# Shaping a minibinder against a ribosomal subunit interface protein

The target is the ribosomal subunit interface protein from Formosa.

Target sequence, possibly a single domain: MELQFEYVNIPKNNYFEYLAEEHLNPLAKKFPIVIEAKVLFKVENTSVNIDNVCLINLKTKESSIVVEAHETSIEQAIHKTSKSLENELQNTYKNN

Starting binder sequence: QSPEEFDDFLRAIYNELAPLLPEAEPEDVMEYAFMLAEAGDRGDRAEIERVHRAVVERARREQ

Predicted starting complex, target first:
Amino acid sequence: MELQFEYVNIPKNNYFEYLAEEHLNPLAKKFPIVIEAKVLFKVENTSVNIDNVCLINLKTKESSIVVEAHETSIEQAIHKTSKSLENELQNTYKNN
Amino acid sequence: QSPEEFDDFLRAIYNELAPLLPEAEPEDVMEYAFMLAEAGDRGDRAEIERVHRAVVERARREQ
């Protein structure tokens, strides 16, 4: 699976890329229709909280799936988007 | 990268690790975070993997 990373208001971070690969590579093994993923990391700083955003545009041979999560950490945002992608892929390619 | 960017990495990584190691001393969590931030800054993928696996293994022992 090809992975592309983009960062908004946060510098490039090879650890976050490693975390994303650890969550996404199993999906590509489970669903061979997956071609690539574009992963965007963003940190939104409010006066009260820091909001960690992960947005994933997953491209398959047939379509694209876009998921987004806002969490208290980048790993949690990656985890939530990865879980959402798995559910979407199961609904599209295993239950249909 | 700049010193300000490194501090942002360190803080972000500390916040990633703290929930994984709720019983660890903050000092220990910070040491892991520093190692990951440093390896991440230079793109040392092998070191990132080594330290991350150590964190996961420690988290298992503490559960």
């Amino acid at each position: 699976m090809e992975l592309q990373f983009e960062y908004v208001n946060i510098p490039k971070n090879n650890y976050f890329e490693y975390l994303a690969e650890e969550h996404l590579n199993p999906l590509a093994k489970k669903f061979p229709i997956v071609i690539e993923a574009k992963v965007l990391f963003k940190v939104e700083n409010t006066s009260v909280n820091i909001d960690n955003v992960c947005l994933i545009n997953l491209k398959t041979k047939e379509s694209s799936i876009v998921v987004e999560a806002h969490e208290t950490s980048i790993e949690q945002a990656i985890h939530k988007t990865s879980k959402s992608l798995e559910n979407e892929l199961q609904n599209t390619y295993k239950n249909n | 990268q700049s010193p300000e960017e490194f501090d942002d990495f360190l803080r972000a990584i500390y916040n990633e690790l703290a929930p994984l190691l709720p019983e660890a001393e903050p000092e220990d969590v910070m040491e892991y975070a520093f190692m990951l931030a440093e390896a991440g800054d230079r793109g040392d993928r092998a070191e990132i993997e080594r330290v991350h696996r150590a964190v996961v293994e420690r988290a298992r022992r503490e559960q």

All structures and binding outcomes here are computed predictions, untested by experiment.

## Contacts with the target's helices

Compared with the starting design, our first incumbent, the binder carrying Glu16Lys shows a large loss of predicted affinity. Glu16, on binder helix 1, hydrogen-bonds to target Ser73 and the backbone of Ile74 and Glu75. Lysine might seem a better neighbour for the acidic Glu75, yet the candidate has no reliable bound pose. The backbone at the start of this target helix probably favors a hydrogen-bond acceptor and disfavors positive charge.

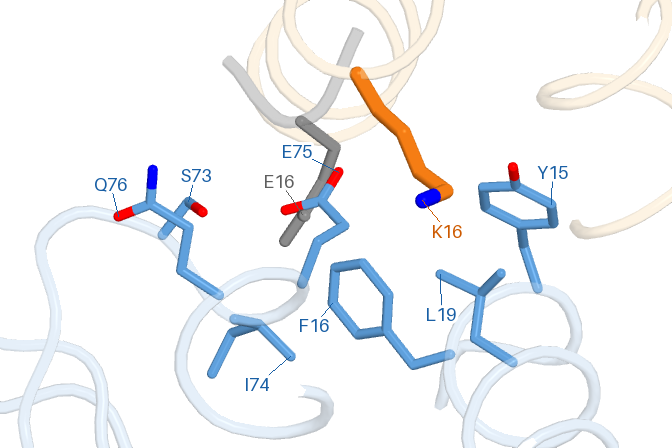
Glu16Lys, with the old side chain in gray, the new one in orange and target residues, including Ser73, Ile74 and Glu75, in blue. These views use one predicted model apiece and draw its polar contacts as dashes; the text counts only contacts that most of the models share.

If the binder is given Ile48Asn, it is expected to bind the target far worse. Ile48, on binder helix 3, rests against target Asn14, Tyr15 and Tyr18. With asparagine, no convincing complex emerges, plausibly because a polar amide is costly to bury against aromatic rings that suit a hydrocarbon side chain.

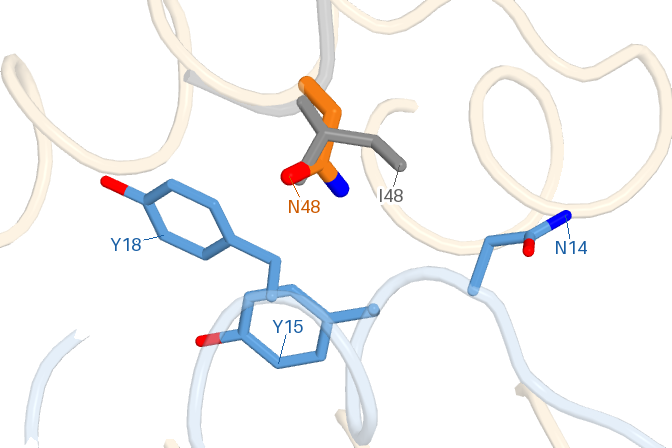
Ile48Asn, laid onto the earlier design's pose, with target Asn14, Tyr15 and Tyr18.

The Glu16Asp candidate brings no predicted gain or loss, so the incumbent stays. Aspartate keeps the hydrogen bond to the backbone of target Ile74, gives up those to Ser73 and Glu75, and lies against Phe16, Ser73 and Ile74. The shorter acid appears to make up in packing what it loses in hydrogen bonding.

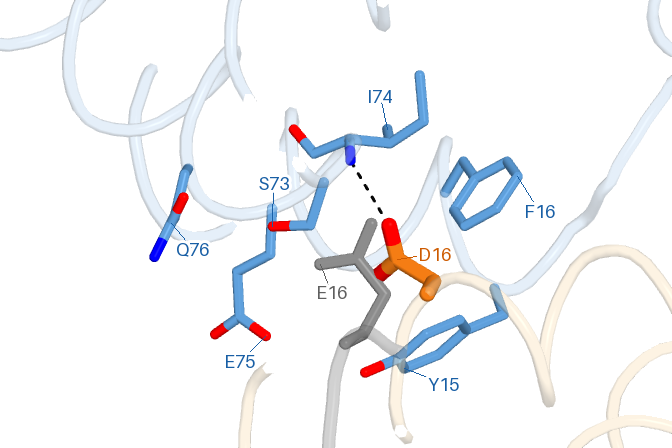
Glu16Asp beside target Phe16, Ser73, Ile74 and Glu75.

Relative to the incumbent, the binder carrying His52Ile loses predicted affinity. His52, on binder helix 3, leans on target Tyr18, whereas the isoleucine candidate cannot be placed with confidence. A flat ring that can also form hydrogen bonds may suit this tyrosine-rich surface better than a branched hydrocarbon.

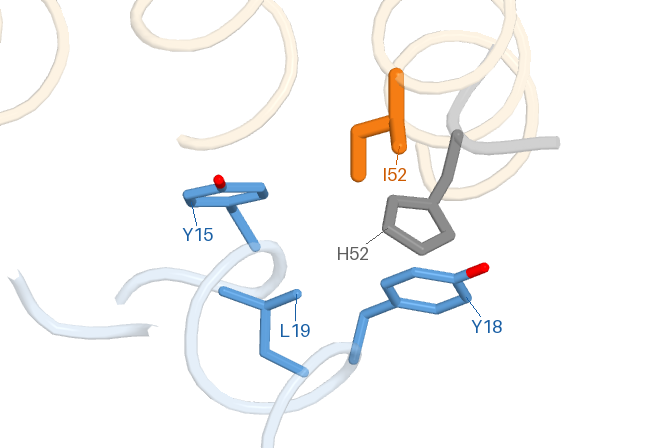
His52Ile with target Tyr15, Tyr18 and Leu19.

Given Glu16Tyr, the binder is predicted to bind much as before, and glutamate is retained. Tyrosine still touches target Glu75 but makes none of glutamate's hydrogen bonds. It also removes a negative charge from beside Glu75, which may offset that loss. Binder position 16 thus accepts either acid or a neutral ring, though not lysine.

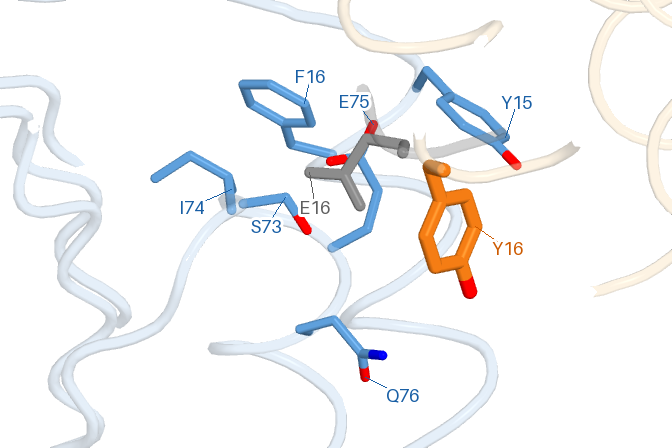
Glu16Tyr near target Ser73, Ile74 and Glu75.

The Arg45His candidate is dropped, as it is predicted to bind worse. From binder helix 3, Arg45 lies against target Tyr18 and forms a salt bridge with Glu21. Histidine is shorter and mostly uncharged, so it probably cannot do both jobs, and the candidate's docking is uncertain.

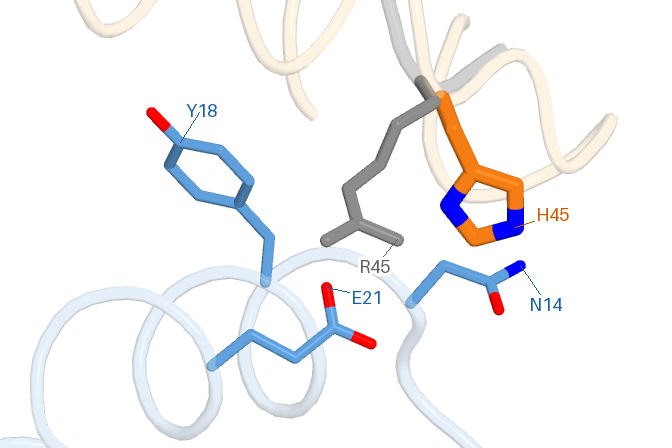
Arg45His with target Asn14, Tyr18 and Glu21.

Against the incumbent, Leu36Trp shows a loss of computed affinity. Leu36, on binder helix 2, meets target Tyr15. Tryptophan is also hydrophobic, but its rigid double ring may be too large for the space. With no dependable pose to inspect, crowding remains an inference.

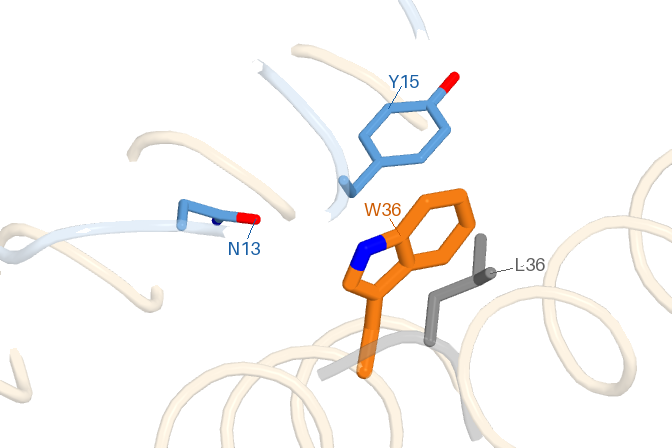
Leu36Trp beside target Asn13 and Tyr15.

## The target's Ile10–Asn13 loop and its surroundings

If the binder is given Ala12Leu, it is predicted to bind better, and this candidate becomes the incumbent. Ala12, on binder helix 1, only grazes target Phe16, while leucine reaches Ile10 in the loop and Val43 on a strand. Covering this hydrophobic patch seems to outweigh the loss of packing between binder Glu16 and target Glu75.

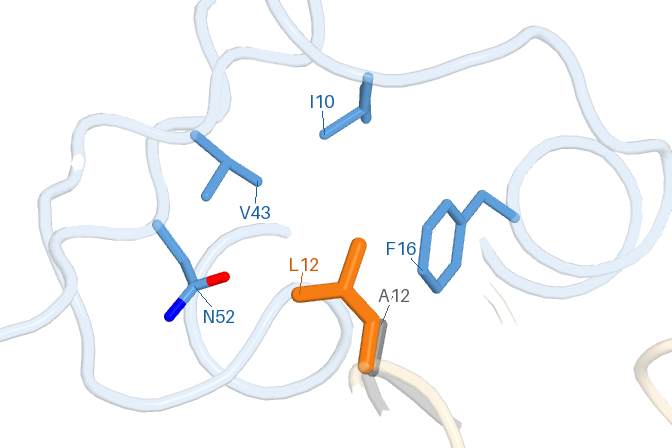
Ala12Leu with target Ile10, Phe16 and Val43.

The Ile48His candidate is discarded, with far weaker binding predicted. Isoleucine's fit against target Asn14, Tyr15 and Tyr18 again gives way to an ill-defined complex. Histidine and asparagine differ in shape but are both polar, suggesting that this site needs a hydrophobic side chain.

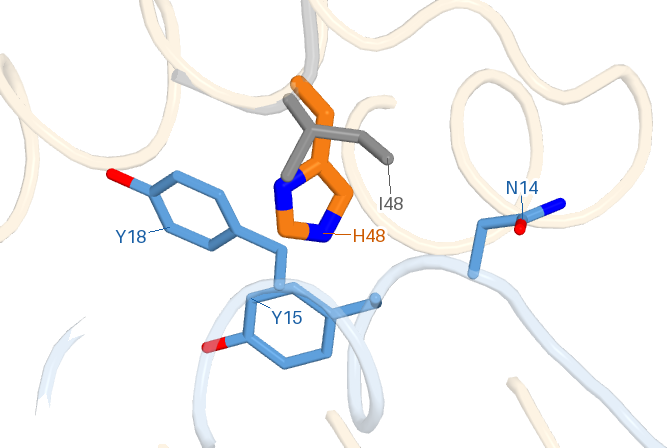
Ile48His, laid onto the earlier design's pose, with target Asn14, Tyr15 and Tyr18.

Compared with the incumbent, the binder carrying Asp41Leu has lower predicted affinity. Asp41, on binder helix 2, just brushes target Asn13, and leucine finds no lasting partner. Elsewhere, binder Phe9 loses its contact with target Phe16. These small changes do not clearly explain the decline.

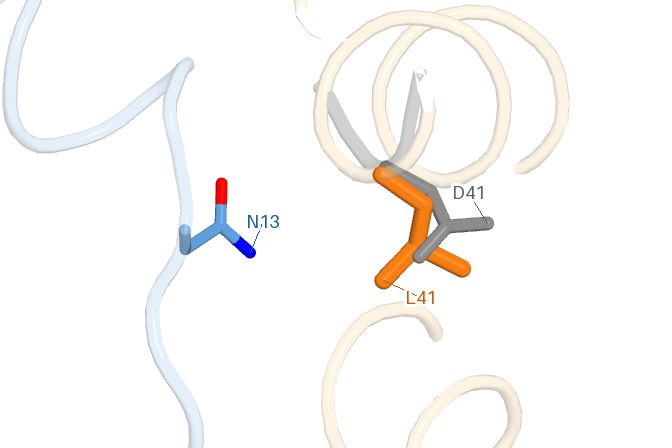
Asp41Leu near target Asn13.

With Phe9Ser, the binder is expected to bind far better, and the mutation joins Leu12 in the incumbent. Phe9, on binder helix 1, presses against target Pro11, Asn13, Tyr15 and Phe16, whereas serine only skims Pro11, Lys12 and Asn13.

The new contacts appear elsewhere: binder Gln1 hydrogen-bonds to the backbone of target Lys12, binder Asp8 meets target Pro11, and binder Ile13 meets target Phe16. Removing the ring may let the whole helix settle more closely. A residue can touch a good deal of the target and still hinder its neighbours.

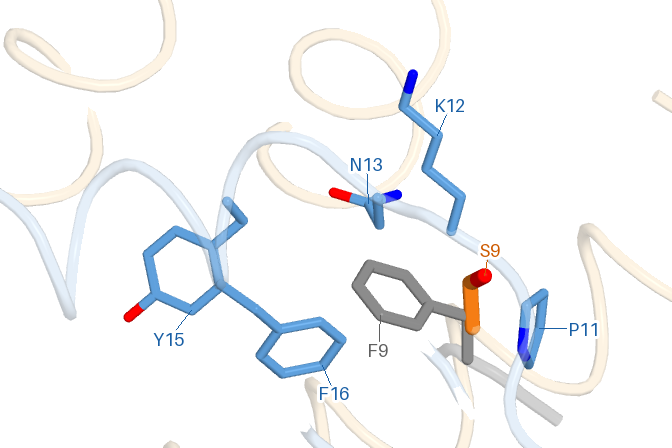
Phe9Ser with target Pro11, Lys12, Asn13, Tyr15 and Phe16.

The Phe34Lys candidate is about level in predicted binding and is not carried forward. Neither residue at this site on binder helix 2 holds a contact with the target, which probably explains why so large a chemical change matters so little. Binder Gln1 loses its hydrogen bond to target Lys12 at no evident cost.

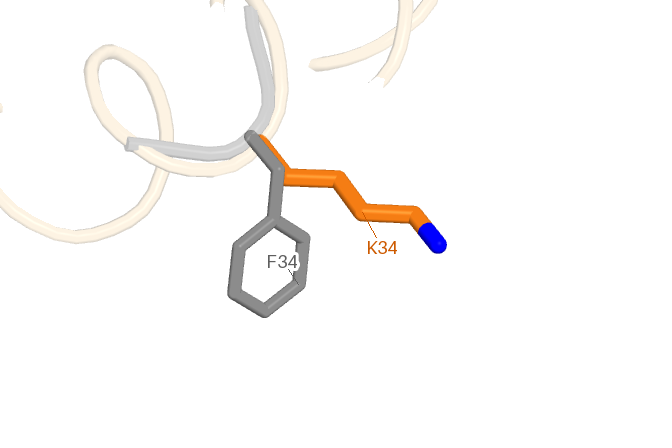
Phe34Lys, with no target residue close enough to be drawn.

## Around target Asn14 and Tyr18

Next to the incumbent, the binder carrying Ile48Trp shows a loss of predicted affinity. Tryptophan stays on target Tyr15 and Tyr18, leaves Asn14, and extends to Leu19 and Glu22. Binder Ser9 gains packing against target Asn13, and the backbone of binder Gly43 hydrogen-bonds to target Tyr18. However, binder His52 loses its hold on Tyr18, and binder Ile13 parts from target Phe16. The large hydrophobic ring seems better tolerated than the polar replacements, but its bulk probably disturbs the surrounding fit.

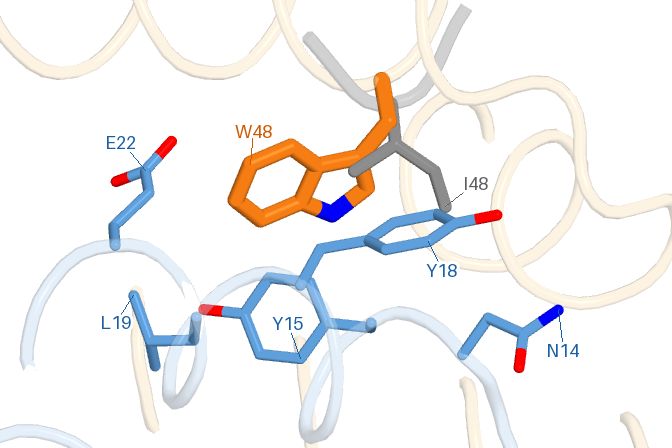
Ile48Trp among target Asn14, Tyr15, Tyr18, Leu19 and Glu22.

If the binder is given Gly40Ser, it is expected to bind better, so the incumbent now carries Ser9, Leu12 and Ser40. Gly40, on binder helix 2, hydrogen-bonds to target Asn14 through its backbone alone. Serine keeps a backbone bond to Asn14, packs against it, and uses its hydroxyl to bond to that residue's backbone. This closer grip apparently outweighs losing both binder Ile13's contact with target Phe16 and binder Ala37's backbone hydrogen bond to target Asn13.

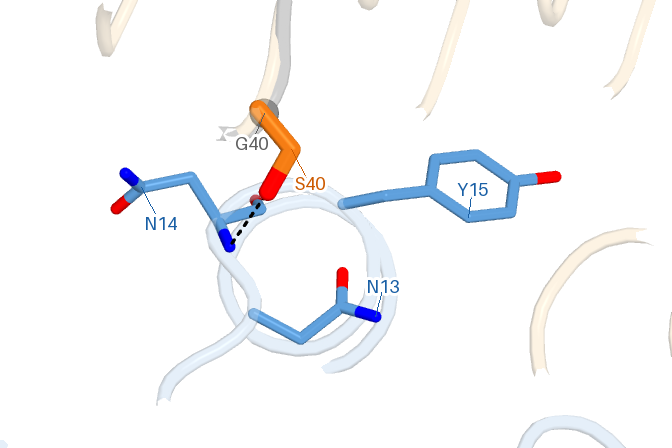
Gly40Ser beside target Asn13, Asn14 and Tyr15.

## Along the target from Ile10 to Tyr18

The Asp8Met candidate offers no computed gain or loss, and aspartate stays. Asp8, on binder helix 1, rests on target Pro11, and methionine reaches Ile10 as well. The added hydrophobic contact may be too slight to repay the cost of holding a flexible side chain still.

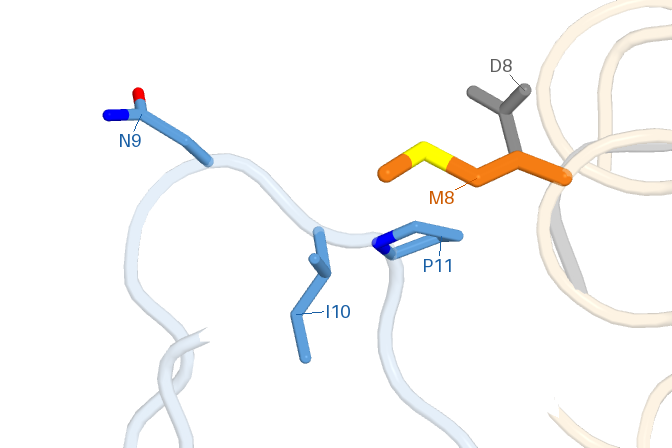
Asp8Met with target Asn9, Ile10 and Pro11.

Compared with the incumbent, Gln1Glu shows essentially no change in predicted affinity and is set aside. Gln1, at the binder's N-terminus, hydrogen-bonds to the backbone of target Lys12, while glutamate makes only glancing contact despite its complementary charge. As with Phe34Lys, this bond appears dispensable.

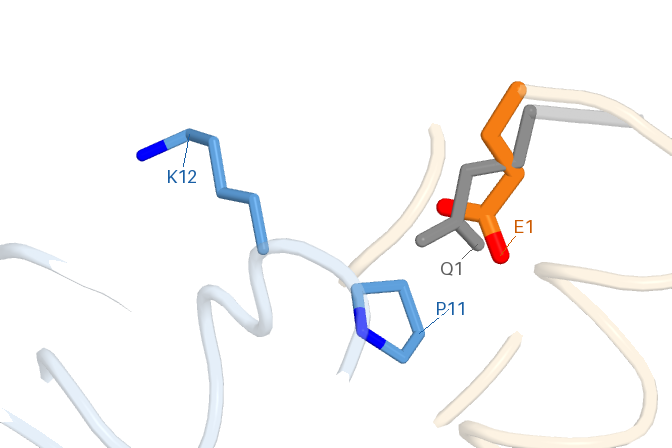
Gln1Glu near target Pro11 and Lys12.

Given Glu49Met, the binder is expected to bind no differently, so the incumbent stands. Both side chains lie against target Tyr18 from binder helix 3. The contact probably relies on the carbon stretch they share, with little need for a charged tip.

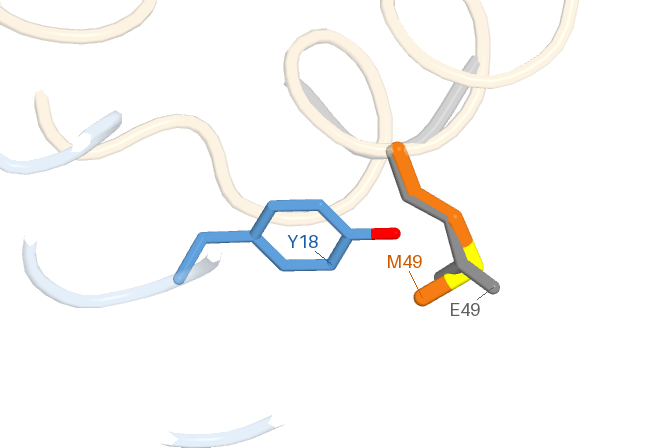
Glu49Met beside target Tyr18.

The Ile13Ser candidate is rejected, as it is predicted to bind far worse. Ile13, on binder helix 1, sits against target Tyr15, and with serine no trustworthy bound arrangement is found. The small polar residue presumably leaves that ring poorly covered. Serine's benefit at binder position 9 does not transfer even one helical turn along.

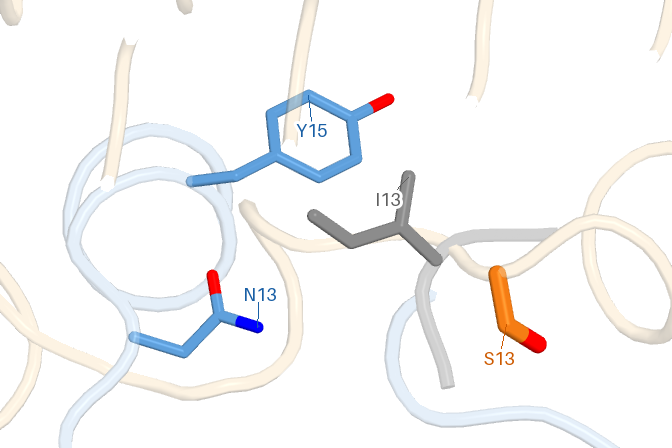
Ile13Ser, laid onto the earlier design's pose, with target Asn13 and Tyr15.

Relative to the incumbent, the binder carrying Ser40Glu shows a large loss of predicted affinity. Glutamate keeps the same kinds of contact with target Asn14 and adds packing against Asn13, while binder Gln1 and Asp8 lose their contacts with target Lys12 and Pro11, respectively. A longer, charged side chain may be costly to bury here and may shift the binder, but the contacts alone do not account for so steep a fall.

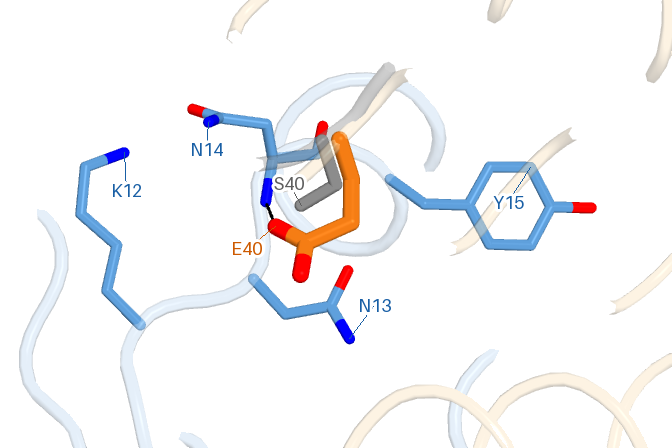
Ser40Glu with target Lys12, Asn13, Asn14 and Tyr15.

## The whole interface

The best design combines Phe9Ser, Ala12Leu and Gly40Ser. Its interface is confidently modelled, and it is predicted to bind far better than the starting design.

Final binder sequence: QSPEEFDDSLRLIYNELAPLLPEAEPEDVMEYAFMLAEASDRGDRAEIERVHRAVVERARREQ

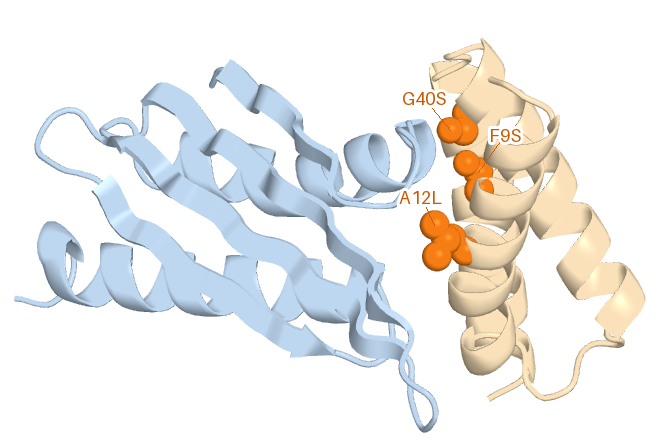
The final complex, with the target in pale blue, the binder in pale orange and the side chains that differ from the start as orange spheres.

The predictions favor a binder that covers target Tyr15 and Tyr18 with medium-sized hydrophobic side chains: Ile13 and Leu36 on Tyr15, and Ile48 on both. Binder His52 also touches both rings and hydrogen-bonds to Tyr15 in the final model, while the long, positive Arg45 spans target Tyr18 and Glu21.

Around that core, they favor leucine at binder position 12 to cover target Ile10, Phe16 and Val43, a small residue at position 9 beside the target loop, and serine at position 40 to hydrogen-bond with target Asn14. Binder position 16 can hold an acid that bonds to the target backbone at Ile74, though tyrosine does about as well. Positions 1, 8, 34 and 49 each tolerate the one replacement tried.

The binder changes to avoid, on these predictions, are polar residues at positions 13 and 48, bulky rings at 9, 36 and 48, lysine at 16, glutamate at 40, leucine at 41, histidine at 45 and isoleucine at 52.